Designing a minibinder against CcmA

The target is the heme ABC exporter ATP-binding protein CcmA from Aquabacterium.

Target sequence: MLSTPDSTAHDAAWLSATNLGAGPAGRLLFAGLNLHLAAGEALFIAGPNGAGKTTLLRILAGLAEPAQGQVARPAHAVSYIGHAPALKDDLSAAENLKVAAHVAGLRVSDDGVRRALTRFGLATRTHLPARALSQGQRRRAVLARLALTSAPGVLLLDEPFNALDEASGEVLAEVLTERLDQGAVLAYTTHQPRRIVARRHHTIRLGVPTMREAA

Starting binder: MLEEIVELILKIAKAIREAKKSKKGDDKANEALRELGELFREEAKKIKSKKEAEELKKALQKAIKKAKKKSPEDHAGLKLVEYFVENFFELL

The predicted pose of the binder on its target:
Amino acid sequence: MLSTPDSTAHDAAWLSATNLGAGPAGRLLFAGLNLHLAAGEALFIAGPNGAGKTTLLRILAGLAEPAQGQVARPAHAVSYIGHAPALKDDLSAAENLKVAAHVAGLRVSDDGVRRALTRFGLATRTHLPARALSQGQRRRAVLARLALTSAPGVLLLDEPFNALDEASGEVLAEVLTERLDQGAVLAYTTHQPRRIVARRHHTIRLGVPTMREAA
Amino acid sequence: MLEEIVELILKIAKAIREAKKSKKGDDKANEALRELGELFREEAKKIKSKKEAEELKKALQKAIKKAKKKSPEDHAGLKLVEYFVENFFELL
């Protein structure tokens, strides 16, 4: 962490990676990756399973270290949603969402939490413990985090449309479009194409893992 | 710093217990969680190694487990704080 900007009251979201590479020791899944996302821009990360898509998202989120290169972004709330369930079974959907918001540094009200859950079709289940929710309902409760704020942020989503019915997928696409219009940046993977409106779309295609022969 | 965080954790647990009794308790619980988040973010700036972070996480988890045994009335609040600690250290 170097210096903080003098005027940060209206920080725009952005995301940069320079000469990024990652993979097991002696074997890189990708290398030499450069990208820049300005506010309102979306990045679709394409490629077969095993090509490093999840690894790239985790590195961009700061949850893993790259083998080469660096990631830069402003000090904004990072919303990383991966494959794993992010719910505590004994807590209600509302409690789970409230805690996740505070961990991310978001200022939320109880009404804001309720409205986000309602938007993902969970209006009548906000008080139920997460263990009482179906797998689809648990997924929607996690995704409701994206509807808690209009503030610019860095959204990093690994297969966010997986296990959603058509209606819920449309809600998610609308929420992501709204967040982009409000100045967020988005990087995501999906096997299910959806209409997300962004100021600019980028695509990075990761191929079959390229293995350099160890000397 | 550990002691300051533990005191705030107990304050949060009490606020959450009172939230079950009144609407004003909810506001206090949210404010206390916000304070915890601010404190954790400031303390994270002081952590310079992964080992140091893991030691702090374990110390906090141990303190929360001990508090849950001593104060069953605060169990619900301490579960929220436990989840907060788990999620916060996932992002470091």
């Amino acid at each position: 962490m170097l210096s903080t900007p003098d005027s940060t009251a209206h920080d725009a979201a952005w995301l940069s990676a320079t000469n990024l590479g990652a993979g097991p020791a002696g074997r890189l899944l990708f290398a030499g990756l450069n990208l820049h996302l300005a506010a309102g821009e979306a990045l679709f990360i394409a490629g077969p399973n095993g090509a490093g898509k999840t690894t790239l998202l985790r590195i961009l989120a700061g949850l893993a270290e790259p083998a080469q290169g660096q990631v830069a972004r402003p000090a904004h709330a990072v919303s990383y949603i991966g494959h794993a369930p992010a719910l505590k079974d004994d807590l209600s959907a509302a409690e789970n969402l409230k805690v996740a918001a505070h961990v991310a540094g978001l200022r939320v009200s109880d009404d804001g939490v309720r409205r986000a859950l309602t938007r993902f079709g969970l209006a009548t289940r906000t008080h139920l413990p997460a263990r009482a929710l179906s797998q689809g309902q648990r997924r929607r409760a996690v995704l409701a985090r994206l509807a808690l704020t209009s503030a610019p942020g860095v959204l990093l989503l690994d297969e966010p449309f997986n296990a959603l019915d058509e209606a819920s997928g449309e809600v998610l696409a609308e929420v992501l479009t709204e967040r982009l219009d409000q100045g967020a940046v988005l990087a995501y993977t999906t096997h299910q194409p959806r209409r997300i409106v962004a100021r600019r779309h980028h695509t990075i295609r990761l191929g079959v893992p390229t293995m350099r022969e160890a000397a | 710093m550990l002691e300051e965080i533990v005191e705030l954790i107990l304050k949060i647990a009490k606020a959450i217990r009172e939230a079950k009794k009144s609407k004003k308790g909810d506001d206090k619980a949210n404010e206390a969680l916000r304070e915890l988040g601010e404190l954790f973010r400031e303390e994270a700036k002081k952590i310079k190694s992964k080992k140091e972070a893991e030691e702090l996480k374990k110390a906090l988890q141990k303190a929360i487990k001990k508090a849950k045994k001593k104060s069953p009335e605060d169990h619900a609040g301490l579960k929220l704080v436990e989840y907060f600690v788990e999620n916060f250290f996932e992002l470091l």

All structures and binding outcomes here are computational predictions, not measurements.

What does N30D/L80E do to the starting binder? It is predicted to be damaging. Binder N30, on helix 2, lies against target K98 and hydrogen-bonds to D110, while binder L80, on helix 4, rests on target L91, E95 and V99. The mutant cannot be placed reliably. New acids near D110 and E95 may be repelled, but their effects cannot be separated. The start remains the incumbent, the best design so far.

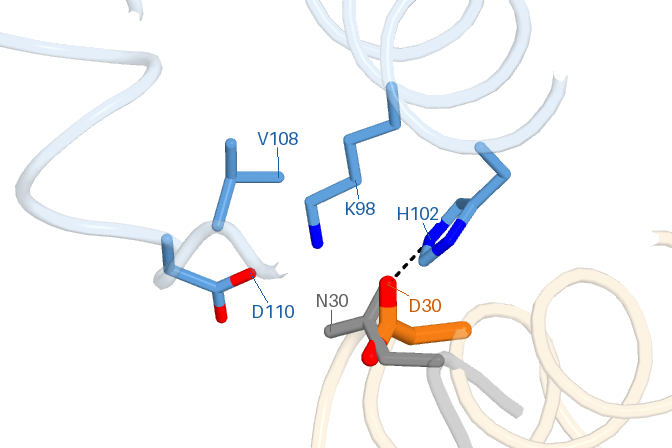
N30D with target K98, H102 and D110, showing the old side chain in gray, the new in orange and target residues in blue. Each close-up shows one of several predicted models, with close polar atoms joined by dashes; the text goes by what most predictions agree on, which may be fewer bonds.

How does G25K/R34Y fare? This step is predicted to stabilize the complex greatly and becomes the incumbent. Binder R34 sat near the like-charged target R107, whereas Y34 packs against H102, L106 and R107. Binder N30 also gains a backbone hydrogen bond with target H102. Loop position 25 makes no lasting contact before or after. Trading repulsion for aromatic packing plausibly helps, though the credit belongs to the pair.

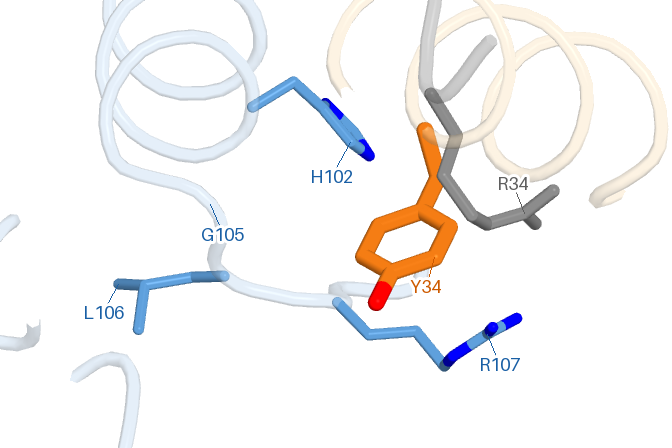
R34Y with target H102, L106 and R107.

What follows from K79R/L91F on helix 4? The prediction is that it is tolerated, without gain, so the incumbent stays. Binder R79 hydrogen-bonds to the backbone of target D90, a residue the lysine leaned on. Binder F91 settles against target L63 and V103, which the leucine only grazed. These closer contacts bring no evident benefit.

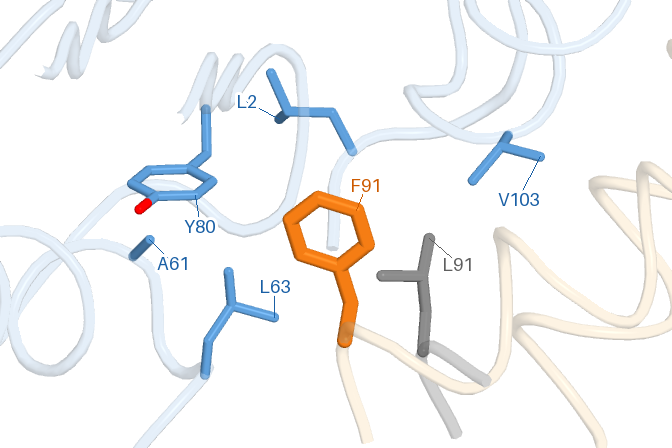
Binder L91F with target L63 and V103.

Does D27E/F84L change anything? It is predicted to destabilize the complex and is dropped. Binder D27 touched target S109 and hydrogen-bonded to the D110 backbone, and E27 does neither. Binder F84 covered target V99, H102 and V103, but leucine misses H102. The binder also shifts, and its N30 loses hydrogen bonds. Either mutation could be responsible.

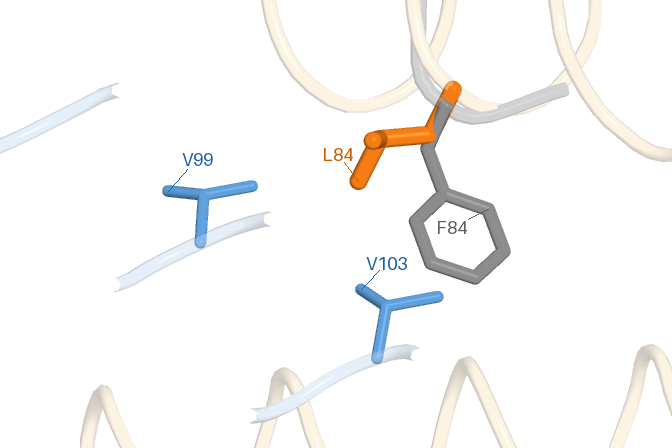
F84L with target V99 and V103, the old binder overlaid on the new pose.

What about D26N/E31R? The pair is predicted to be damaging, and the incumbent holds. Binder position 26 only brushes target D110 in either form, and position 31 has no consistent partner. The contacts do not explain this result.

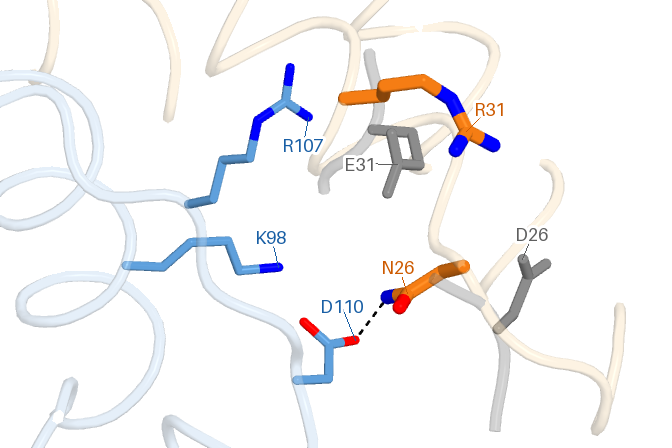
D26N/E31R with target K98, R107 and D110.

What happens with Y34E alone? A less stable complex is predicted, so tyrosine stays. Binder E34 forms a salt bridge with target R107 and still touches H102, but gives up L106, while binder N30 loses its hold on H102. The ring's broad packing appears to be worth more here than a complementary charge.

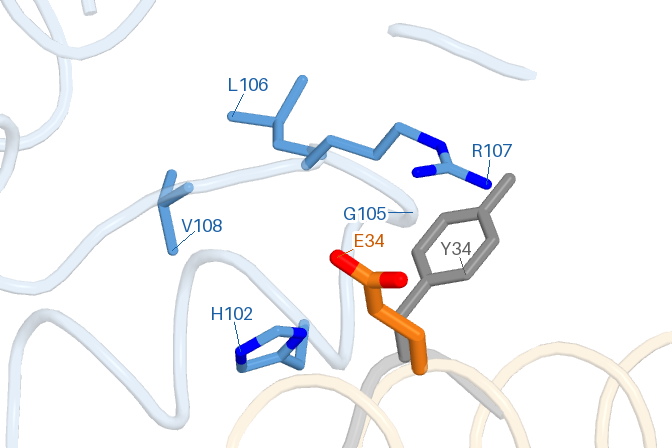
Y34E with target H102, L106 and R107.

How does E90A/L91Q, near the binder's C-terminus, compare? It is predicted to be advantageous, and both mutations are carried forward. Position 90 has no steady contact either way. Binder L91 skimmed target L63 and V103, and Q91 skims only V103. Such faint contacts leave the gain unexplained.

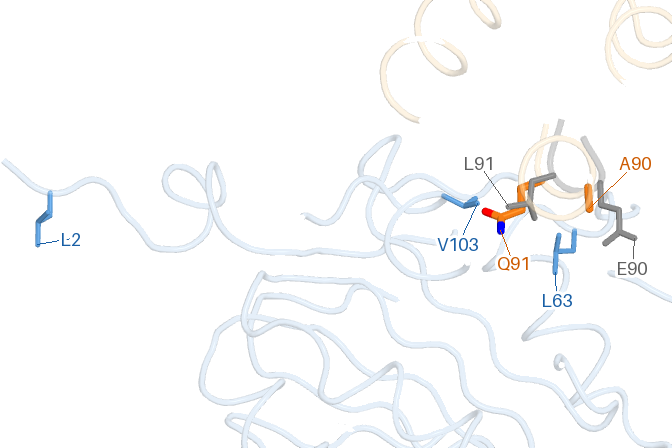
E90A/L91Q with target L2, L63 and V103.

What is the effect of K25E/F84I? The step is predicted to be severely damaging and is discarded. In the incumbent, binder K25 forms a salt bridge with target D111 near R114. E25 pairs with R114 instead but sits near the like-charged D111. Binder I84 keeps target V99 and V103 yet loses H102, as does binder N30. This echoes F84L and suggests that reaching H102 takes the ring, although the charge reversal may also cost.

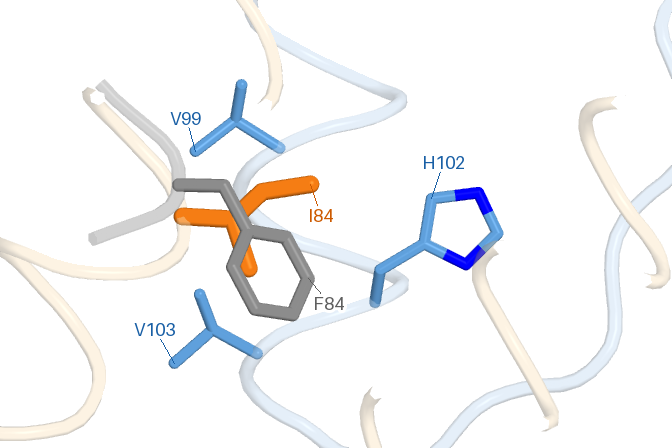
F84I with target V99, H102 and V103.

And K25Y by itself? It is predicted to destabilize the complex, so lysine is kept. The salt bridge to target D111 disappears, and the tyrosine finds no lasting partner. A positive side chain may suit a loop facing the acidic D110 and D111.

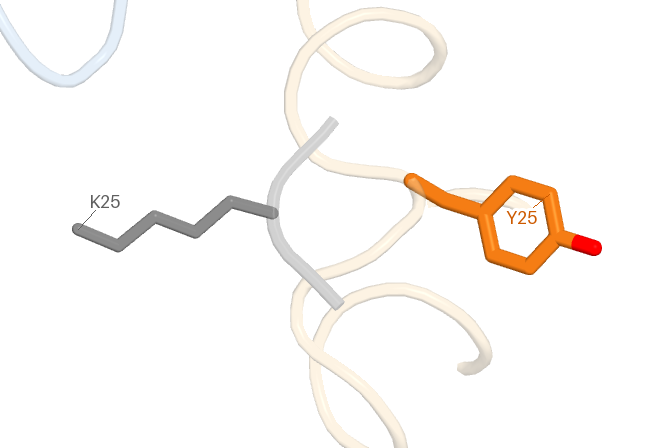
K25Y, the old binder overlaid on the new pose, with no target residue near enough to draw.

Where does L33D/L80A lead? Strong destabilization is predicted, and the incumbent stands. Binder L33 lay against target H102, and binder L80 against target E95 and V99. The mutant has no dependable docked arrangement. Burying a charge and shrinking a hydrophobic side chain could each undermine the middle of the interface.

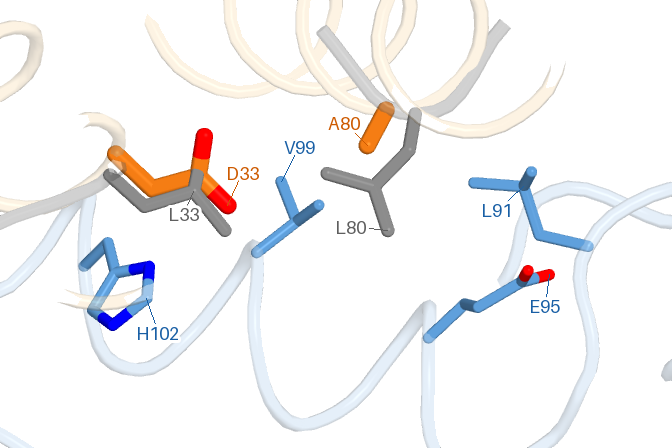
L33D/L80A with target L91, E95, V99 and H102.

What comes of K25D/E31W? It is predicted to be highly damaging and is set aside. Binder D25 loses the lysine's salt bridge to target D111. Binder E31, which in this incumbent pairs with target R107, gives way to a tryptophan that simply rests on it. Binder D27 also lets go of target S109 and D110. Lost charge pairing and a disturbed loop may both contribute.

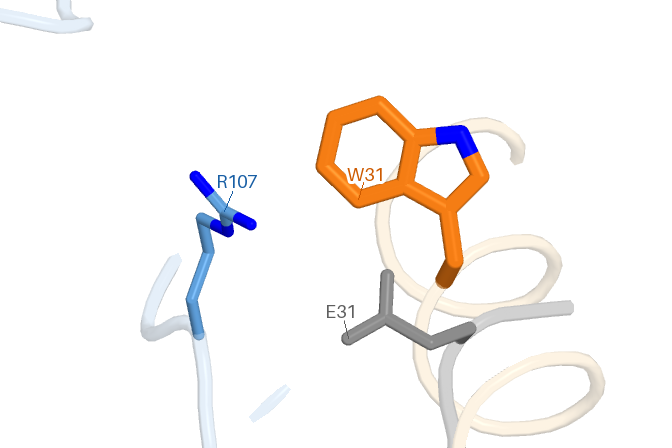
E31W with target R107.

How does the complex respond to E86L/Q91W? It is predicted to be destabilized, so neither mutation is kept. Binder L86 cannot make the glutamate's salt bridge to target K88. Binder W91 lies against target L63, whereas glutamine only grazed V103. The new packing may fail to repay the lost bridge, but neither mutation is tested alone.

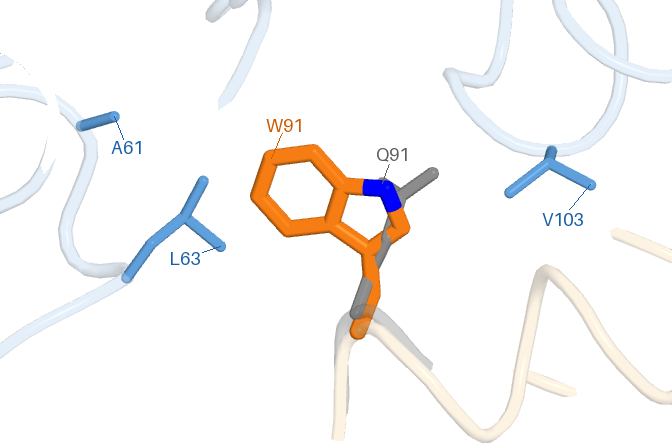
Q91W with target A61, L63 and V103.

What does N87L do on helix 4? This mutation is predicted to be advantageous and joins the incumbent. Binder N87 touched target V103, and leucine covers both A100 and V103. A nonpolar side chain probably matches this hydrophobic patch better than an amide does.

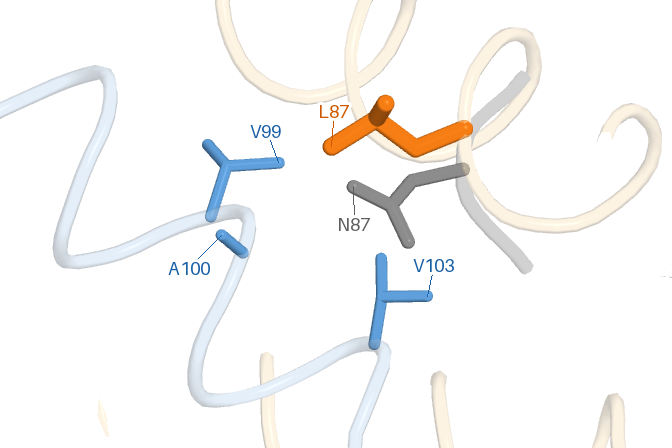
N87L with target V99, A100 and V103.

How does L80Y turn out? It is predicted to destabilize the complex sharply, and leucine stays. Binder Y80 keeps target E95 and V99 and adds K98, while binder K25 loses target D111 and binder D26 approaches the like-charged target D110. The larger ring may fit poorly and alter how the binder sits.

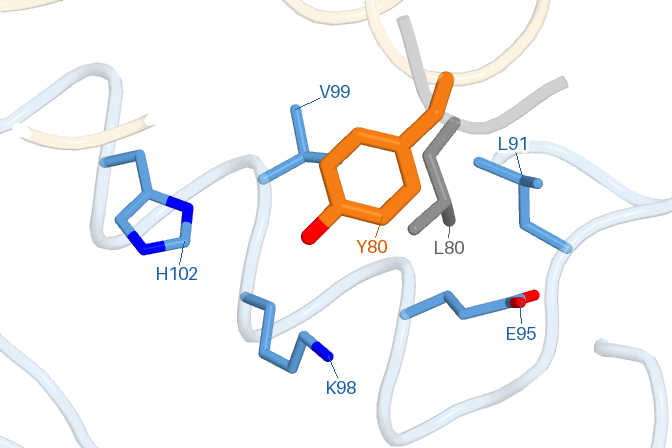
L80Y with target E95, K98 and V99.

Does I12T/D27E make a difference? It is predicted to be tolerated, with no gain, leaving the incumbent in place. Binder position 12, on helix 1, has no steady target contact either way. Binder E27 releases target S109 and D110, and binder K25 loses target D111, but binder K20 gains a salt bridge with target E95, perhaps in compensation. These loop contacts thus seem replaceable, which points to F84L as the likelier cause of the D27E/F84L loss.

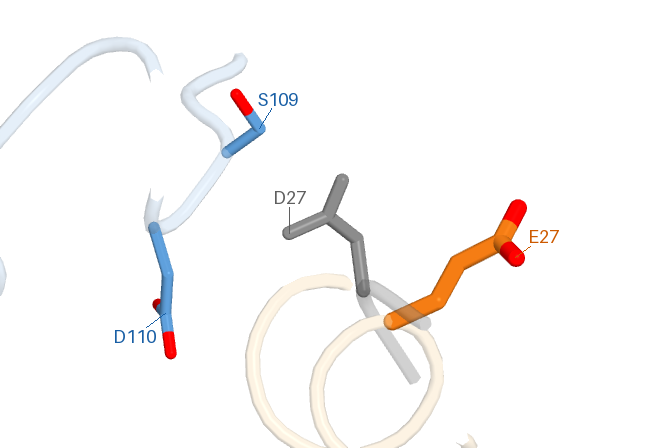
D27E with target S109 and D110.

The best design overall carries G25K/R34Y/N87L/E90A/L91Q. It is predicted to form a far more stable complex than the start, with a confidently modelled interface.

Final binder: MLEEIVELILKIAKAIREAKKSKKKDDKANEALYELGELFREEAKKIKSKKEAEELKKALQKAIKKAKKKSPEDHAGLKLVEYFVELFFAQL

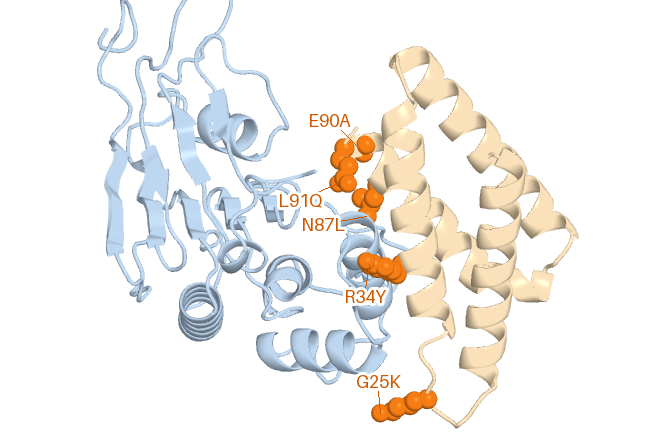
The final complex, with the target pale blue, the binder pale orange and side chains that differ from the start as orange spheres.

The predictions favor a binder that covers target V99, A100, H102 and V103 with hydrophobic side chains: L33 from helix 2, and L80, Y83, F84, L87 and F88 from helix 4. Single mutations support leucine over asparagine at binder position 87 and leucine over tyrosine at 80. They also support tyrosine over glutamate at 34, facing target L106 and R107, and lysine over tyrosine at 25. Phenylalanine looks preferable at 84, though that evidence comes from paired mutations.

Around this core, the favored design keeps polar links from binder K25, N30, K79 and E86 to target D111, D110, D90 and K88, respectively. Paired steps suggest avoiding acids at binder positions 25, 30, 33 and 80, alanine at 80, aliphatic residues at 84, and replacement of E31 or E86. Large aromatics at binder position 91 add contact without a predicted gain in the pairs tried. On this target, the fit of a side chain appears to matter more than how much it touches.